# Editing a minibinder against a LuxR-type protein

The target, an HTH luxR-type domain-containing protein from a Solirubrobacterales bacterium: MVIADDGRRYVAANGAACLLLRLAEEEVLKLRVEDLVSPRHRSSVPELWDSFLRDGTQKGSIELAMPDGAMVEVEYSARAHIEPGRHLAIWMYPPGPLQDPEPEQPLKRRVLTAREREILAMVAMGMGSSWIAATLGVASSTVDNHMRNCLQKLGARNRAHAIVLGLVRGEIGLDLDAAA

The starting binder, 76 residues long: SVEVRKVNKEELREILKEYLKDEPFITEETLDALVELIAERLKEDILVRVPEDEDIPLIVQSKGGKFLVLPSEGAQ

The predicted pose of the binder on its target:
């Protein structure tokens, strides 16, 4: 979730946006909307922005150009004028067909083992280590070790960060319908 | 087991208000706009997984998409 001013400058970002971008909030607040848009979409930004401010809402799909060079496709929804000179946008993952556990062979960008991906997905669904251990027929310490390895391999600071990185990099996928 | 709930817009608002309570830029107007954006994008059959652990993302899903809500202190 981010807020931009009339000049397309970011004036607020939540923790999720900062984690996704791998930037501190103060760094995000130095950026403009077009700075995060991939080059192939950047030329469209001025017209889309004028349309957005005029129409009051906008939604679509966009490829974010992450500051670390990664590209992430997200769906966005935005509302203009939520307060004077403030415009809200949210980024959402598309409900696409999951490659996970697609039998496509280990790509170079996948760094987790199959067991690590399985455990990270269960953690992302809100399962605790004891529950996961019971489900997999292993000790809870084995689950904790796998999670520690996930964090290290992803460069994550905590479980929330590991879940986001796992989703962004295609290591895991989530579907609440399947979990129900 | 994972607790997954089907929610209406009002229930979604209360969940998001609690998860975003530490975000200083969230006003009532911002929260209302956020709820409207999520509900409009997701349409019907909004499913929410409310984690017991605050360091696990809240997931909001429907056929229209997924929205993740993260704790505010994740940048530290």
């Amino acid at each position: 979730m981010v807020i931009a001013d009339d000049g397309r400058r970011y004036v607020a970002a939540n923790g999720a946006a900062c984690l996704l971008l791998r930037l501190a909030e103060e760094e995000v607040l130095k950026l403009r909307v077009e700075d995060l848009v991939s080059p192939r979409h950047r030329s469209s930004v001025p017209e889309l922005w004028d349309s957005f401010l005029r129409d009051g809402t906008q939604k679509g799909s966009i490829e974010l150009a992450m500051p670390d060079g990664a590209m992430v496709e997200v769906e966005y929804s935005a509302r203009a004028h939520i307060e004077p000179g403030r415009h809200l946008a949210i980024w959402m993952y598309p409900p696409g067909p999951l490659q996970d556990p697609e039998p496509e062979q280990p790509l170079k960008r996948r760094v987790l083992t199959a067991r690590e991906r399985e455990i990270l997905a269960m953690v992302a669904m809100g399962m605790g280590s004891s529950w996961i251990a019971a489900t997999l027929g292993v000790a809870s310490s084995t689950v904790d070790n796998h999670m520690r390895n996930c964090l290290q391999k992803l460069g994550a600071r905590n479980r929330a960060h590991a879940i986001v990185l796992g989703l962004v990099r295609g290591e895991i996928g989530l579907d609440l319908d399947a979990a129900a | 087991s994972v607790e997954v709930r089907k929610v209406n817009k009002e229930e979604l608002r209360e969940i998001l208000k609690e998860y975003l309570k530490d975000e200083p830029f969230i006003t009532e107007e911002t929260l209302d706009a956020l709820v409207e954006l999520i509900a409009e994008r997701l349409k019907e059959d909004i499913l929410v997984r409310v984690p017991e652990d605050e360091d696990i993302p809240l997931i909001v899903q429907s056929k229209g998409g997924k929205f993740l809500v993260l704790p505010s202190e994740g940048a530290q």

The site spans hydrophobic target surfaces around M1, I90 and M92, and around I163 and L176, with charged E75, R79, E83 and R159 alongside. All structures and outcomes here are computed, not measured. Edits are always to the binder, and each round starts from the best design so far.

## Round 1

What does E36D + P71A do, given that E36 only grazes target R79 and P71 only grazes target G15?

Result: Predicted affinity rises, and both edits are kept. D36 forms a salt bridge with target R79, while A71 meets target A16 and makes a backbone hydrogen bond with G15. Removing proline frees a backbone NH, which may allow that bond, though either edit could account for the gain.

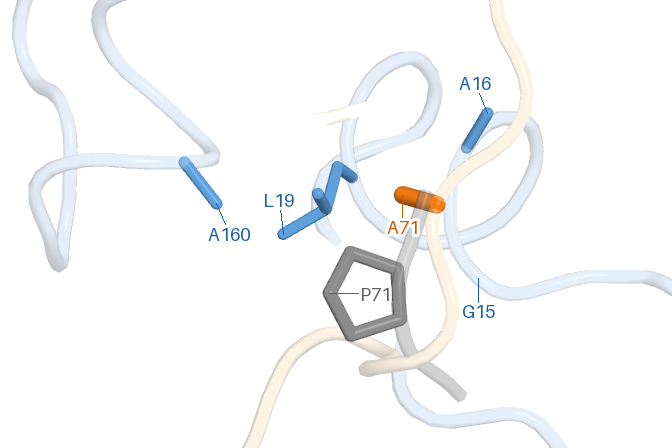
P71A near target G15, A16 and L19, with the old side chain gray, the new one orange and target residues blue. Only one of the repeated predictions is pictured each time, with dashes for its possible hydrogen bonds; only those that persist from model to model count as bonds in the text.

## Round 2

L20, in the binder's first helix, rests against target M1. How does L20M fare?

Result: It ranks better and is carried forward. M20 only brushes target M1, so the contacts do not explain the improvement.

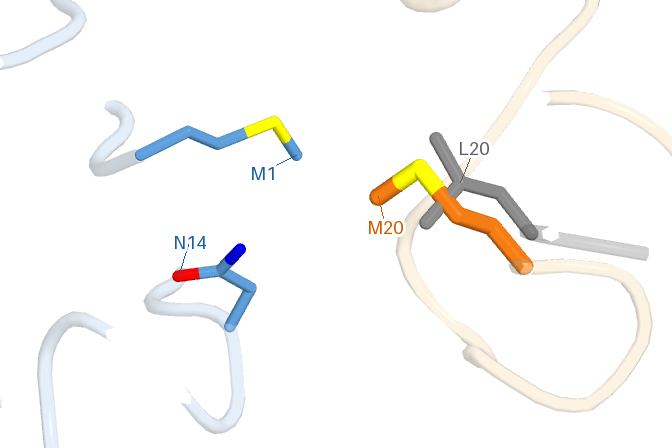
L20M beside target M1 and N14.

## Round 3

Binder loop residue F25 lies against target A12. What happens with F25Y?

Result: The ranking is about level, so F25 stays. Y25 contacts target M1, A12, A13 and N14, but its hydroxyl gains no hydrogen bond to the target, which may be why it adds nothing.

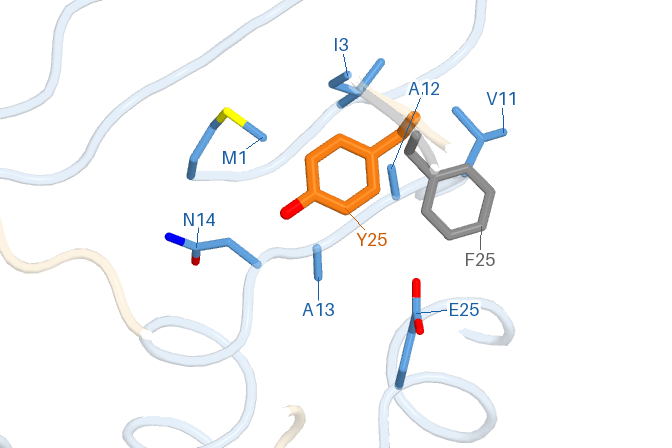
F25Y with target M1, A12, A13 and N14.

## Round 4

What about F25I + K63L, replacing the ring against target A12 and a loop lysine against target D177?

Result: The pair is predicted to be harmless, but is not adopted. I25 reaches target M1, I3 and A12 through N14, while L63 skims target L176. Binder T30 loses its hydrogen bond to target E83, so gains and losses may cancel.

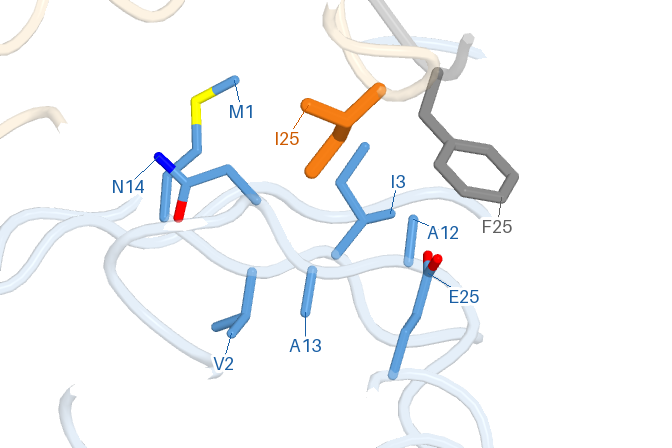
F25I among target M1, I3, A12, A13 and N14.

## Round 5

Binder S1 sits at the edge of target W131, and A71 lies against target A16. What follows from S1W + A71L?

Result: The modelled interaction gets weaker, and both edits are dropped. W1 leans on target W131 and L71 on A16 and L19, but binder Q61 loses a hydrogen bond to the backbone of target L174. The added bulk may shift the fit.

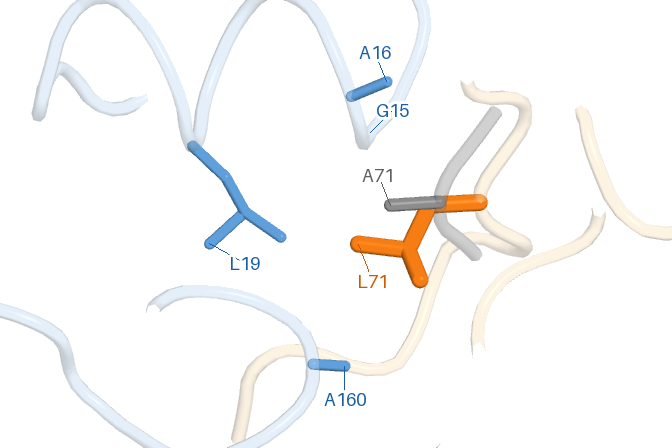
A71L near target G15, A16 and L19.

## Round 6

On the binder's third strand, Q61 hydrogen-bonds to the backbone of target L174 and L176, while F25 touches target A12. How does F25I + Q61F compare?

Result: It is disfavored by the calculation and set aside. I25 covers much the same patch as in round 4. F61 still touches target L176, but its ring cannot make those hydrogen bonds. Since F25I was tolerated in another pair, their loss is the likelier cause.

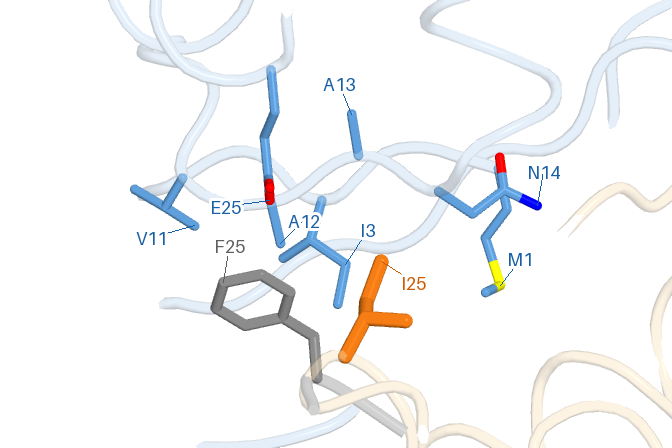
F25I beside target M1, I3, A12 and A13.

## Round 7

L37, in the binder's second helix, lies across target S77, A78, R79, L88 and I90, and loop residue P57 meets target A160 and I163. What does L37Y + P57D do?

Result: The design ranks far worse and is discarded. The binder can no longer be placed reliably, leaving the new contacts unknown. Tyrosine may be too large here, or aspartate too costly to bury against nonpolar groups.

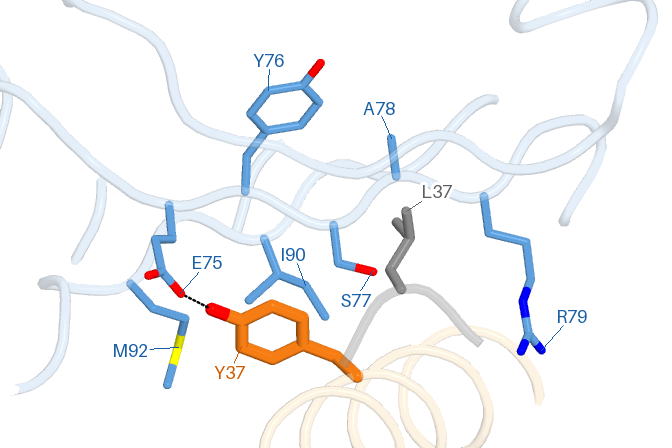
L37Y with target S77, A78, R79 and I90.

## Round 8

Binder D55 makes a salt bridge with target R159 and a backbone hydrogen bond with A160, next to P57's contacts with A160 and I163. How does this loop respond to D55P + P57Q?

Result: Predicted affinity falls sharply, and neither edit is kept. P55 makes no lasting contact, and Q57 hardly reaches target A160. Proline lacks both the charge and the backbone NH of aspartate, and glutamine probably suits the nonpolar patch poorly. Either loss could dominate.

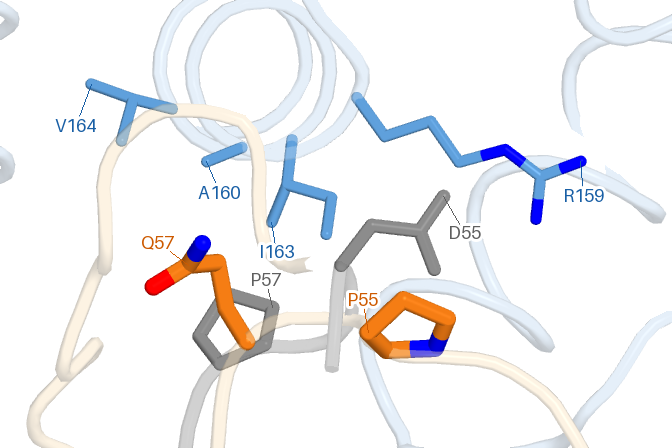
D55P and P57Q near target R159, A160, I163 and V164.

## Round 9

Binder V4 contacts target L176 and A180, and G65, on the fourth strand, just reaches target P95. What comes of V4Y + G65A?

Result: The calculation strongly disfavors the pair, which is dropped. No dependable arrangement of the complex emerges. Both edits add bulk, so crowding is plausible, as is a need for glycine's flexibility.

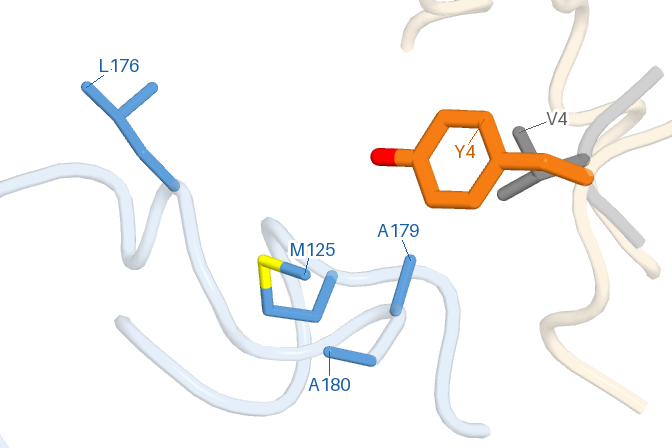
V4Y beside target M125, L176, A179 and A180.

## Round 10

Two binder loop residues make only glancing contact: G64 with target P95 and D175, and A75 with target G15 and C18. What is the effect of G64P + A75F?

Result: The pair is predicted to be harmful and is not kept. F75 spreads over target C18, L19, R22, L23, R157 and H161, while P64 has no consistent partner. Proline may strain its loop, though a poor fit of the ring cannot be excluded.

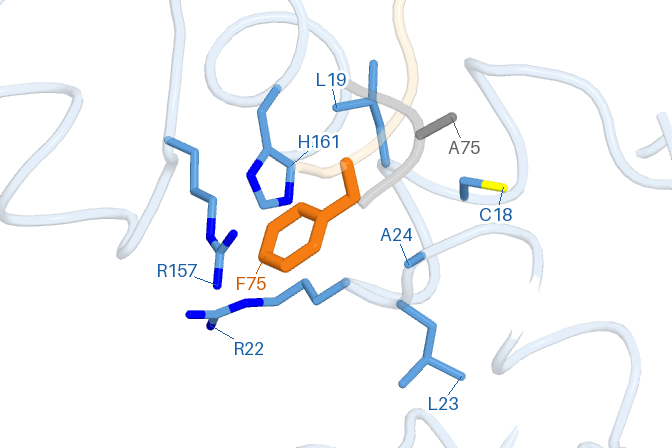
A75F among target C18, L19, R22, L23, R157 and H161.

## Round 11

Binder strand residue K66 forms a salt bridge with target E75, and binder A75 grazes target G15 and C18. How does K66L + A75L fare?

Result: The modelled interaction gets stronger, making this the best design so far. L66 lies against target E75, M92 and P94, and L75 against target L19, R22, L23, R157 and H161. Burying more nonpolar surface probably outweighs the lost salt bridge, though each leucine's share is unknown.

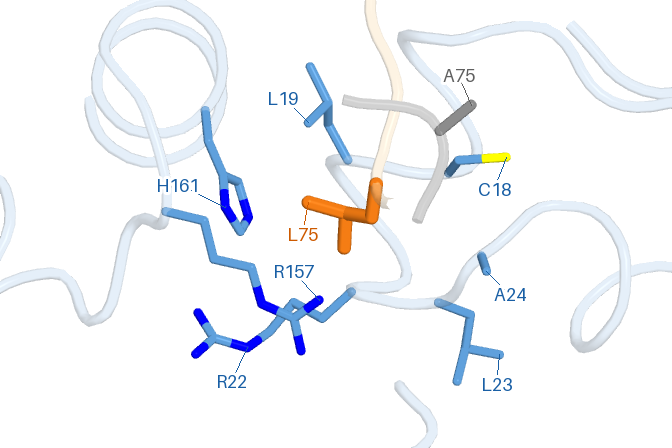
A75L among target L19, R22, L23, R157 and H161.

## Round 12

In the binder's second helix, E29 sits near the like charge of target E83, and L42 touches target M92. What happens with E29P + L42F?

Result: The pair is favored by the calculation and carried forward. P29 rests against target E83, and F42 keeps the M92 contact. Proline removes a likely repulsion and is often tolerated at the start of a helix, while an aromatic ring can pair well with methionine. Either may help.

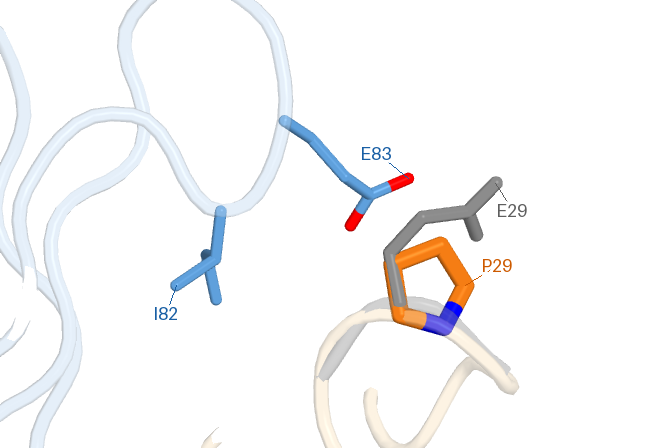
E29P next to target I82 and E83.

## Round 13

I59, on the binder's third strand, presses against target L176. What does I59S do?

Result: Predicted affinity falls steeply, so I59 stays. S59 holds no regular contact, and binder V4 and L47 also lose touch with target L176. Isoleucine appears to support a hydrophobic cluster that small, polar serine cannot.

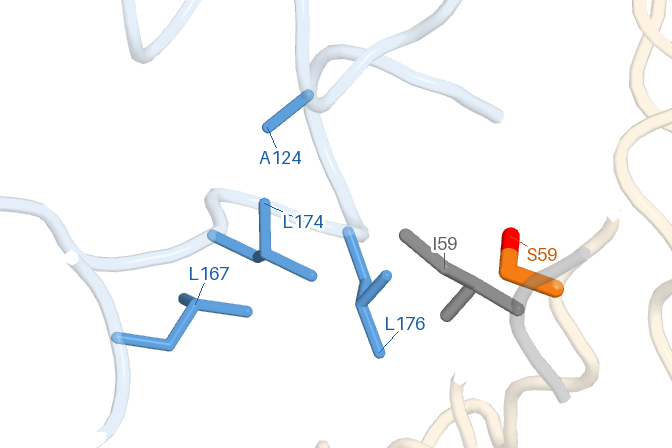
I59S near target A124, L167, L174 and L176.

## Round 14

Binder helix residue L16 has no persistent target contact, while strand residue R49 lies along target M125 and L176. How does L16I + R49F compare?

Result: The modelled interaction is essentially unchanged, and the pair is not adopted. I16 stays out of the interface, and F49 touches the same two residues, perhaps standing in for arginine's nonpolar stem.

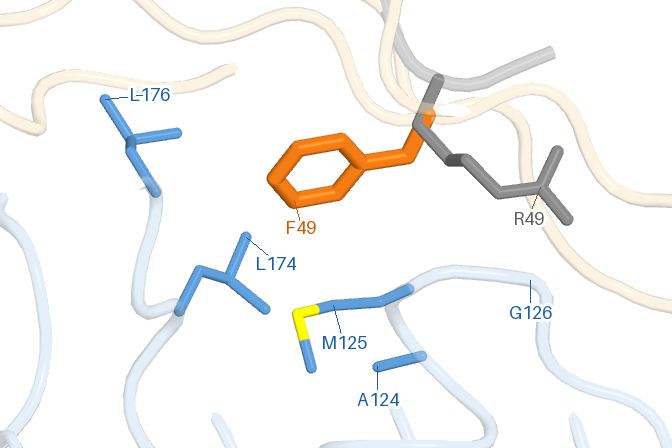
R49F beside target A124, M125, G126 and L176.

## Round 15

In the binder's loops, I56 contacts target I163 and G64 skims target P95. What follows from I56L + G64N?

Result: Predicted affinity holds about steady, and the best design so far stands. L56 meets target R159 instead of I163, and N64 remains marginal to P95, suggesting an even trade.

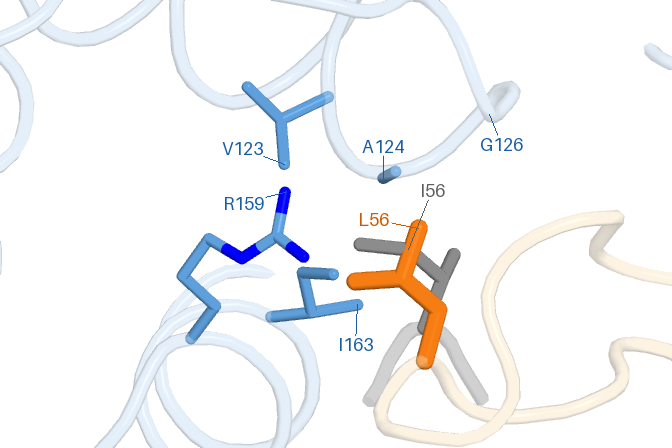
I56L with target V123, R159 and I163.

## Round 16

With binder R49 against target M125 and L176, and I56 against target I163, what does R49F + I56L do?

Result: It ranks far worse and is rejected. F49 touches target M125, G126 and L176, and L56 touches R159. Contacts elsewhere are both gained and lost, without clearly explaining so large a drop. Each edit was tolerated in a different pair, so they may interfere with each other.

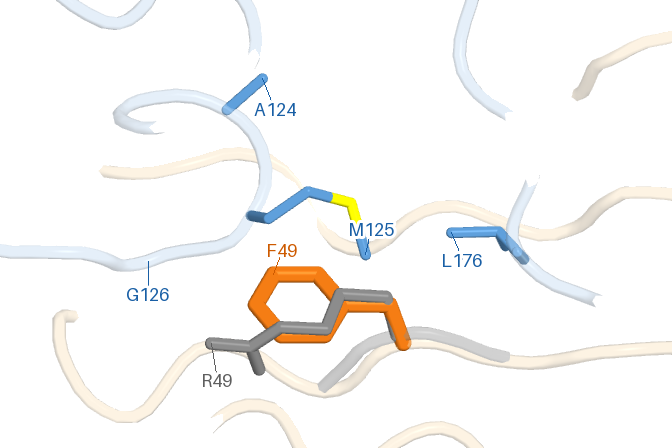
R49F near target A124, M125, G126 and L176.

## What does this target want from a binder?

The best design overall comes from round 12. It carries L20M + E29P + E36D + L42F + K66L + P71A + A75L and ranks far better than the start, with a confidently predicted interface.

Its sequence: SVEVRKVNKEELREILKEYMKDEPFITEPTLDALVDLIAERFKEDILVRVPEDEDIPLIVQSKGGLFLVLASEGLQ

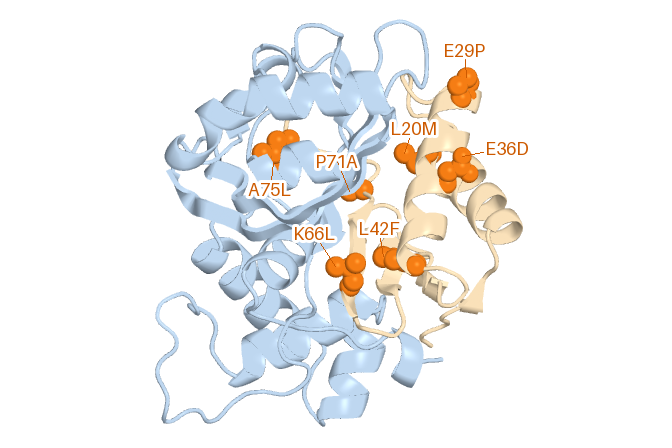
The final complex, with the target pale blue, the binder pale orange and side chains that differ from the start as orange spheres.

The predictions favor broad hydrophobic contact. The clearest case is binder I59 against target L176. Evidence from paired edits supports keeping V4 beside it, L37 on the target's strands and P57 against target I163. It also supports F42 and L66 at target M92, and L75 near target L19 and L23. M20 is favored for unclear reasons, while position 25 tolerates other hydrophobic side chains.

Among polar contacts, the favored designs have acidic D36 and D55 facing target R159's fellow arginine R79 and R159 itself, respectively, with Q61 and the backbone of small A71 hydrogen-bonding to the target's backbone. An uncharged residue at binder position 29 faces target E83.

The predictions argue against serine at 59 and, less certainly, against extra bulk at 4, 37, 65 or 71, polar residues at 57, phenylalanine at 61 and proline at 55 or 64. They also disfavor combining F49 with L56, even though each seems harmless in another setting.